The target is a bacterial glycosyltransferase family 2 protein, or possibly one domain of it: MRGNLSVGVIVSTYNSPAYLARVLEGYRLQSRYPDELIVADDGSGPETAQVVEEFAARAPFPVRHVWHEDNGFRLAEIRNRAIARAESDYLIFTDGDCVPHPCFVADHARAFRPGSFVTGKRMLVGKDLSPTFLWKGFAGALASCLTGGLSGGHHLVRLPWYNPGKKGIRGLRGCNIAVARADLLEINGFNEQIVGWGREDSELVGRLFALGRSRRETPFSAIVFHLWHPENSRASLEENDRLLKESLESGSYRCPCGIVKE

The starting binder is a nanobody, numbered sequentially along its chain: QVQLQESGGGLVQSGGSLRLSCAASRNILRFDEMGWYRQAPGNQRELVASINNKGRTDYVDSVKGRFTISRDIAENTVYLQMNSLNPEDTAVYYCKGIWKGPYYRDYYWGKGTQVTVSS

Every structure and every change in binding described here comes from computation, not from measurement.

What happens when the starting binder takes two swaps in its CDR3 loop, G101E and Y103L?

Prediction: The variant scores far below the start, which remains the running best. Binder Gly101 only grazes target Trp67, while Tyr103 shares a backbone hydrogen bond with Trp67 and packs against it and neighbouring His68. The variant cannot be placed reliably on the target. Losing glycine's flexibility or tyrosine's ring could matter, but this step cannot separate the two.

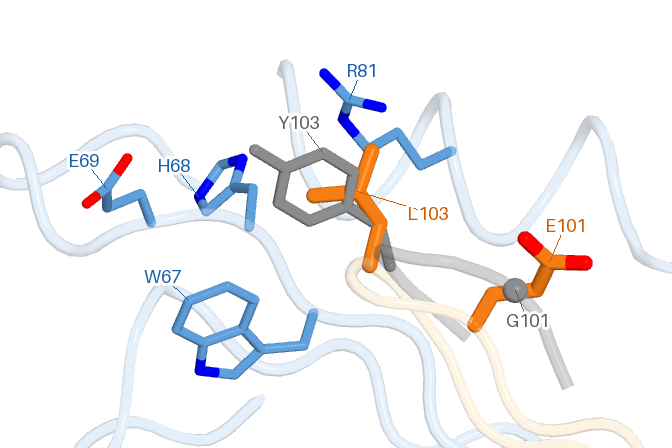
G101E and Y103L with target Trp67, His68, Glu69 and Arg81, showing old side chains in gray, new ones in orange and target residues in blue. In every panel, a dashed line is a polar contact in that particular model; the text follows the consensus of the predictions, so the two can differ.

How does the starting binder respond to Y103Q together with R105I?

Prediction: The modelled interface improves, and this becomes the running best. Binder Gln103 keeps the backbone bond and packing with target Trp67, gives up His68, and gains a hydrogen bond to target Arg81. Binder Ile105, like the arginine before it, bonds to the backbone of target His65 and packs on Trp67. A polar amide plausibly suits Arg81, and a hydrophobic side chain the tryptophan ring, though neither swap can be credited alone.

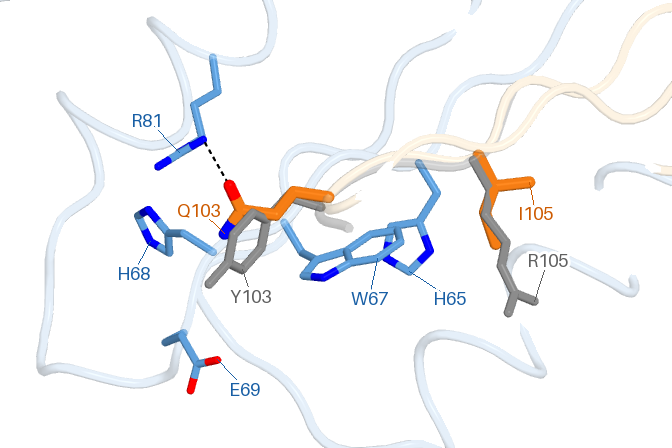
Y103Q and R105I with target His65, Trp67, His68, Glu69 and Arg81.

What do larger rings do further along CDR3, with Y107W and Y108W?

Prediction: This pair scores below the running best and is dropped. Binder Tyr107 packs on target Ala56 and Val63 and makes a backbone bond with Val63. Tryptophan keeps all this and also reaches Val52, Glu53 and His65. At binder position 108, tryptophan still packs on target Arg64 and adds Pro62, but loses the hydrogen bond to Arg64. Touching more of the target does not guarantee a better fit.

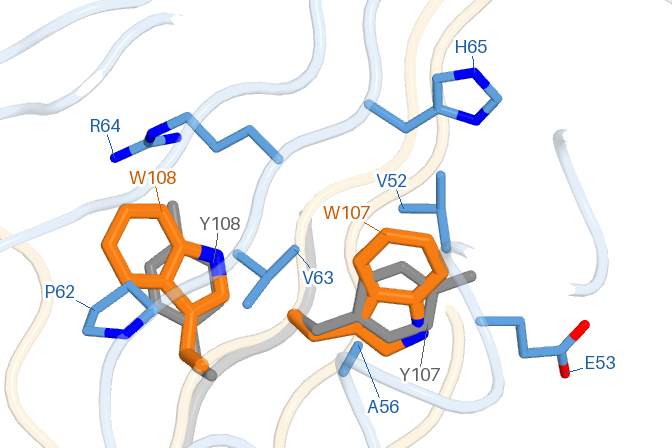
Y107W and Y108W with target Val52, Glu53, Ala56, Pro62, Val63, Arg64 and His65.

What if two binder tyrosines become aliphatic, through Y104I and Y107L?

Prediction: The modelled interface deteriorates sharply, so the running best stands. Binder Tyr104 lies against target Val66 and Arg85, and Tyr107 against Ala56 and Val63. The variant has no dependable pose. Branched side chains may be poor substitutes for a flat ring at one or both sites.

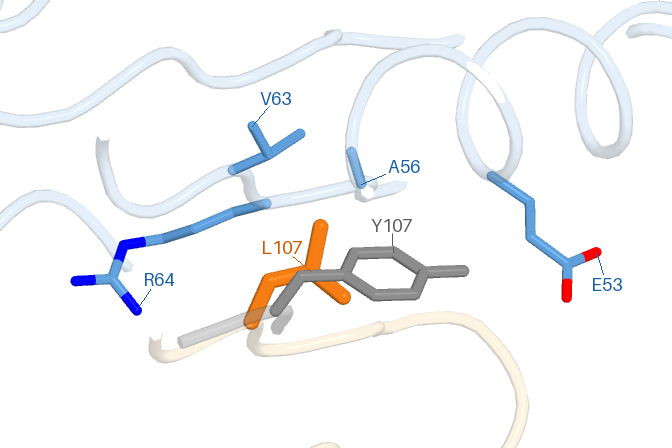
Y107L, with the variant laid onto the earlier design's pose, beside target Glu53, Ala56, Val63 and Arg64.

How does the design fare with K96R, which exchanges one positive side chain for another at the base of CDR3?

Prediction: It scores above the running best and replaces it. Binder Lys96 has no lasting contact with the target, whereas arginine brushes Glu53, Ala56 and Ala57 on a target helix. Elsewhere, binder framework residue Arg45 gains packing on target Pro60. Arginine's longer reach may help settle this edge of the interface, although its own contacts are light.

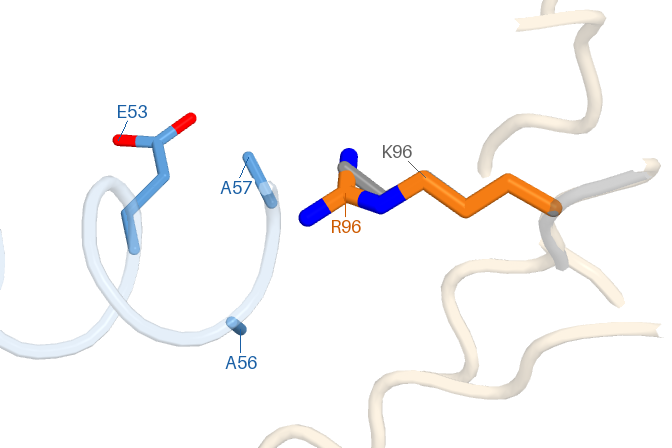
K96R with target Glu53, Ala56 and Ala57.

With Arg96 in the binder, what follows from Y104F and Y107A?

Prediction: The variant scores far below the running best and is set aside. No trustworthy pose emerges. Phenylalanine removes only a hydroxyl from the binder ring that meets target Val66 and Arg85, while alanine removes the whole ring that meets Ala56 and Val63. The second loss looks the more drastic, but that is an inference.

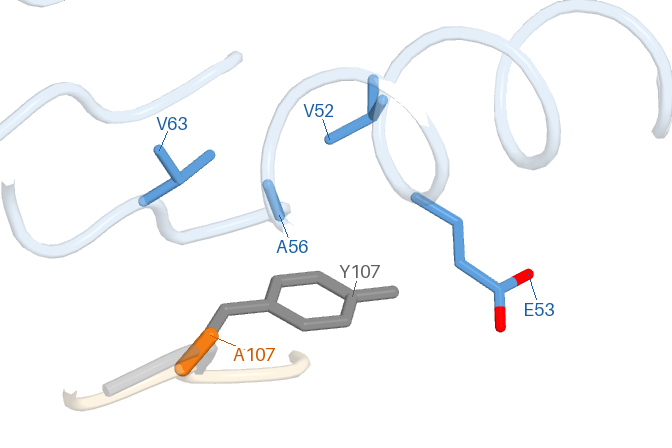
Y107A with target Val52, Glu53, Ala56 and Val63.

What about combining I105Y with Y107S?

Prediction: The modelled interface deteriorates greatly, leaving the running best unchanged. Binder Ile105 packs on target Trp67, and both swapped residues make backbone bonds to the same target strand, at His65 and Val63. The variant's position on the target is uncertain. Serine is probably too small to replace the packing of Tyr107, though the added bulk at 105 may also contribute.

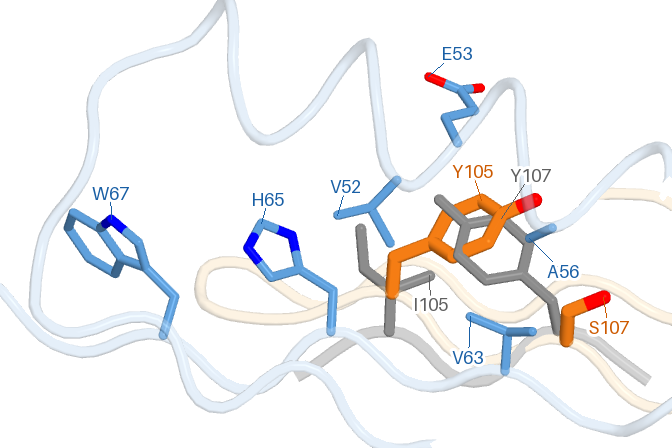
I105Y and Y107S with target Val52, Glu53, Ala56, Val63, His65 and Trp67.

Where does the design land with R96Y and Y107W?

Prediction: It scores below the running best, and neither swap is kept. Binder Trp107 again spreads onto target Val52, Glu53 and His65, while Tyr96 loses arginine's light touch on the target helix. Two binder framework contacts also vanish: the packing of Arg45 on target Pro60, and the hydrogen bond from Trp109 to the backbone of target Ala59. These losses may outweigh anything the larger ring adds.

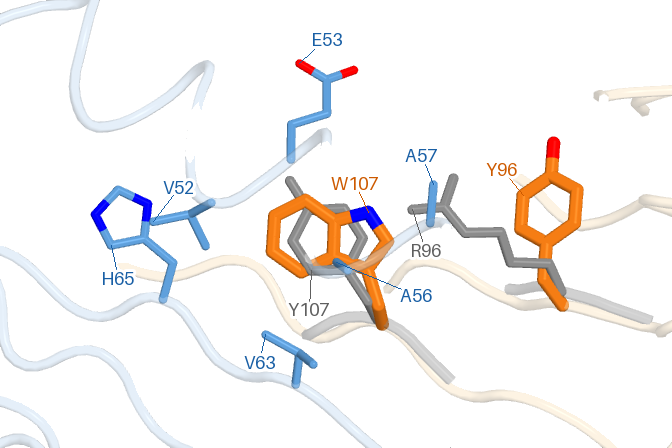
R96Y and Y107W with target Val52, Glu53, Ala56, Ala57, Val63 and His65.

What does Y104W do on its own?

Prediction: It scores about level with the running best, which stays in place. Binder Trp104 packs on target Val66 and Arg85 just as tyrosine does. Either ring seems able to cover the valine and lie along the arginine, with no evident gain from extra size.

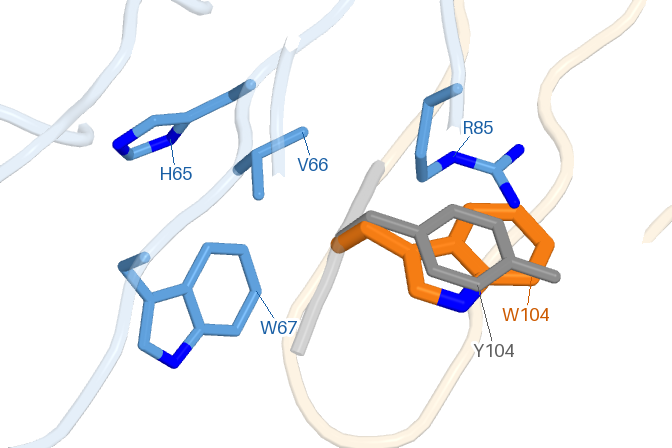
Y104W with target His65, Val66, Trp67 and Arg85.

How does Y108W fare when paired with T57I in CDR2?

Prediction: The modelled interface improves, and both swaps enter the running best. Binder Trp108 trades tyrosine's hydrogen bond to target Arg64 for packing on Pro62, while still resting against Arg64. Binder position 57 makes no steady target contact as either threonine or isoleucine. A broad ring over proline is a plausible benefit, though an indirect effect of T57I is possible. The result also casts suspicion on Y107W in the earlier double-tryptophan step.

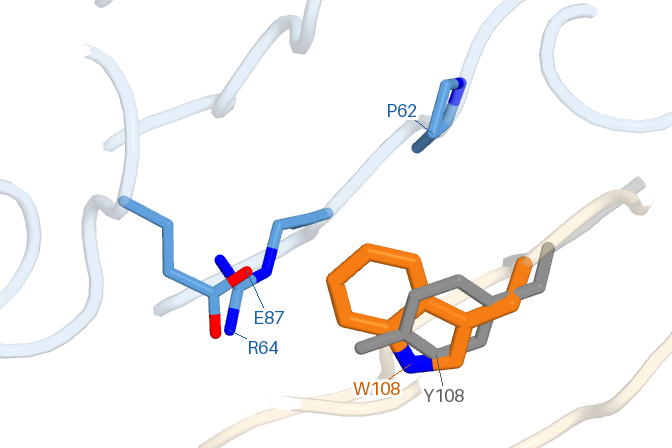
Y108W with target Pro62, Arg64 and Glu87.

What comes of P102R alongside Y104W?

Prediction: The modelled interface is essentially unchanged, and the running best is retained. Binder position 102 only skims target Trp67, whether it holds proline or arginine, and Trp104 repeats tyrosine's packing on target Val66 and Arg85. Neither swap finds a new partner.

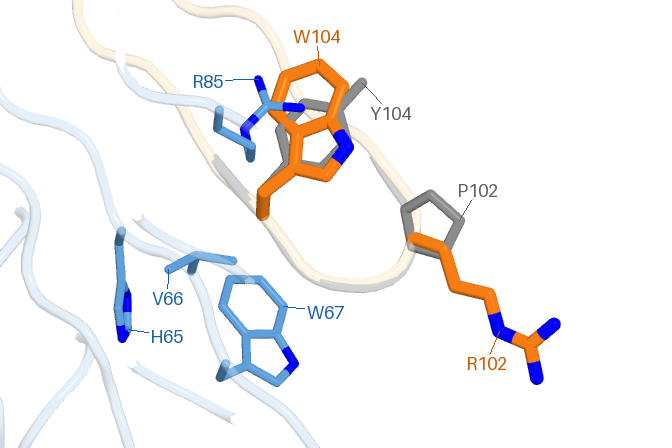
P102R and Y104W with target His65, Val66, Trp67 and Arg85.

What if Y104E places a negative charge near the target's arginines?

Prediction: The swap scores below the running best and is not carried forward. Binder Glu104 keeps the packing on target Val66 and Arg85, adds packing on Arg64, and forms salt bridges with both arginines. However, binder Asp106, which already pairs with both, loses its bridge to Arg85. The two acids appear to compete, and glutamate may also cover the valine less well than a ring does.

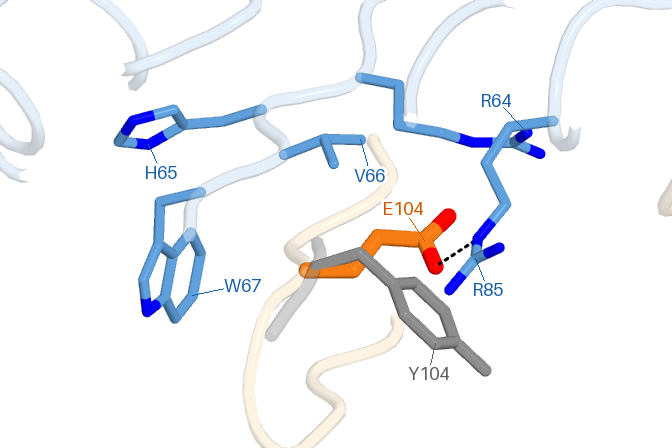
Y104E with target Arg64, His65, Val66, Trp67 and Arg85.

And how does Y104W do in the company of W99I?

Prediction: This pair scores above the running best and takes its place. Binder Trp104 packs on the same target residues as tyrosine, Val66 and Arg85, and binder position 99 has no steady contact before or after. The contacts do not explain the gain. Since Y104W made little difference earlier, W99I or the combination may act through the shape of the loop.

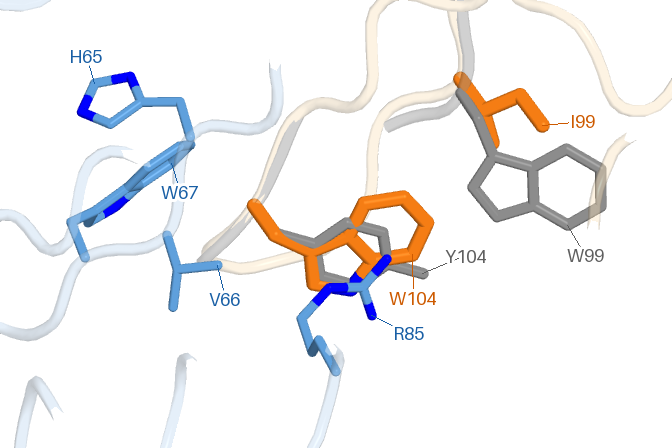
W99I and Y104W with target His65, Val66, Trp67 and Arg85.

What is the effect of R96Y by itself?

Prediction: The modelled interface deteriorates, so the running best keeps its arginine. Binder Arg96 now packs on target Ala57, and tyrosine holds no lasting contact in its place. Once again binder Arg45 leaves target Pro60, and binder Trp109 loses its bond to the backbone of target Ala59. This time the losses trace to a single swap, suggesting that Arg96 helps seat the nearby framework against the target.

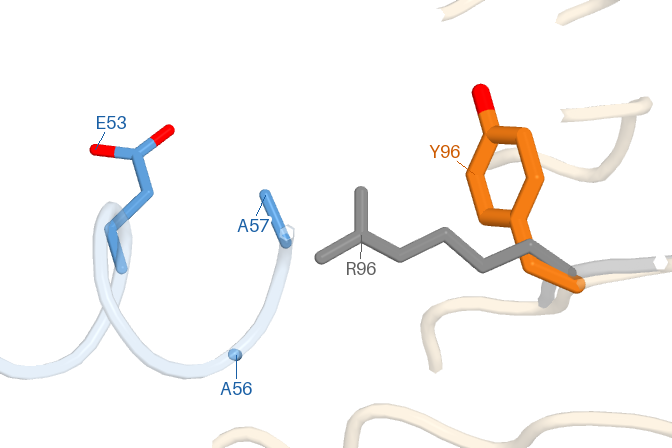
R96Y with target Glu53, Ala56 and Ala57.

How do W104E and Y107F behave together?

Prediction: They score far below the running best and are discarded. Binder Trp104 covers target Val66 and Arg85, while Tyr107 packs on target Glu53, Ala56 and Val63. The variant lacks a credible pose. Glutamate at 104 was already unfavourable, but it kept a pose then, so the missing hydroxyl at 107 may add to the damage.

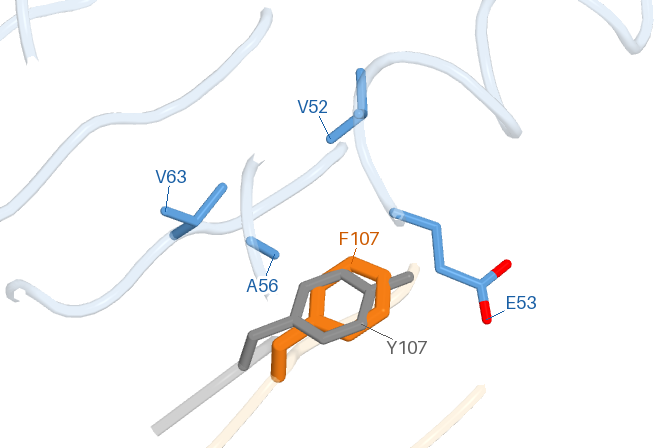
Y107F with target Val52, Glu53, Ala56 and Val63.

What happens when neighbouring side chains trade places, through Q103W and W104Q?

Prediction: The modelled interface deteriorates, and the running best holds. Binder Trp103 keeps the backbone bond and packing with target Trp67 and reaches His68 and Glu69, but the hydrogen bond to Arg81 is gone. Binder Gln104 packs on target Val66 and Arg85 and hydrogen-bonds to Arg85, while binder Asp106 loses its salt bridge there. As with glutamate, a polar group at 104 may displace a useful pairing, though the swap at 103 could share the blame.

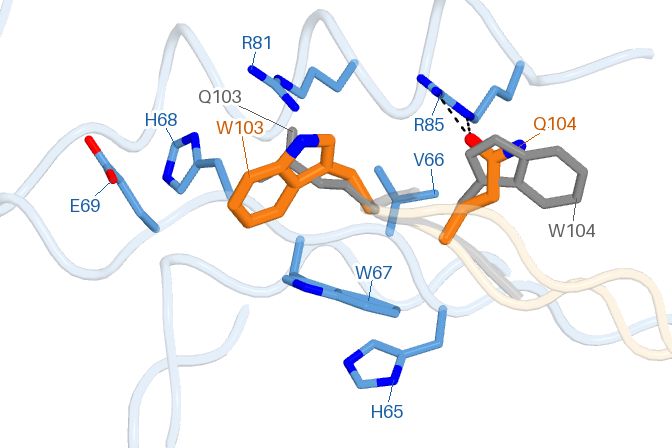
Q103W and W104Q with target His65, Val66, Trp67, His68, Glu69, Arg81 and Arg85.

The best design overall carries T57I, K96R, W99I, Y103Q, Y104W, R105I and Y108W. It scores far above the start, and its interface is modelled with confidence. Its sequence is: QVQLQESGGGLVQSGGSLRLSCAASRNILRFDEMGWYRQAPGNQRELVASINNKGRIDYVDSVKGRFTISRDIAENTVYLQMNSLNPEDTAVYYCRGIIKGPQWIDYWWGKGTQVTVSS

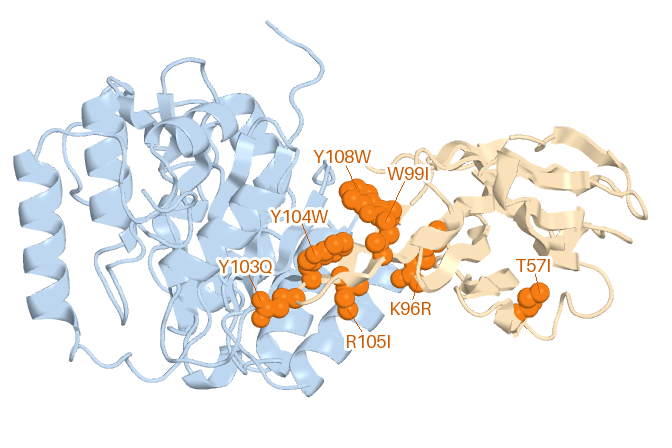
The final complex, with the target in pale blue, the binder in pale orange and the side chains that differ from the start as orange spheres.

Against this target, the predictions favor a CDR3 that runs along the target's strand, with binder positions 103, 105 and 107 making backbone bonds to Trp67, His65 and Val63. The preferred binder side chains are glutamine at 103 to reach target Arg81, tyrosine or tryptophan at 104 over Val66 and Arg85, isoleucine at 105 against Trp67, and tryptophan at 108 over Pro62 and Arg64. The choices at 103, 105 and 108 rest on paired swaps. Binder Asp106 supplies the charge that meets target Arg64 and Arg85. Arginine at binder position 96 touches target Ala57 and appears to support the framework contacts of Arg45 and Trp109 with the target loop from Ala59 to Phe61.

The predictions disfavor tyrosine at binder position 96 and a side chain at 104 that competes with Asp106 for target Arg85. They also favor leaving binder Tyr107 against target Glu53, Ala56 and Val63, since every variant that replaces it scores lower, although always with a second swap present.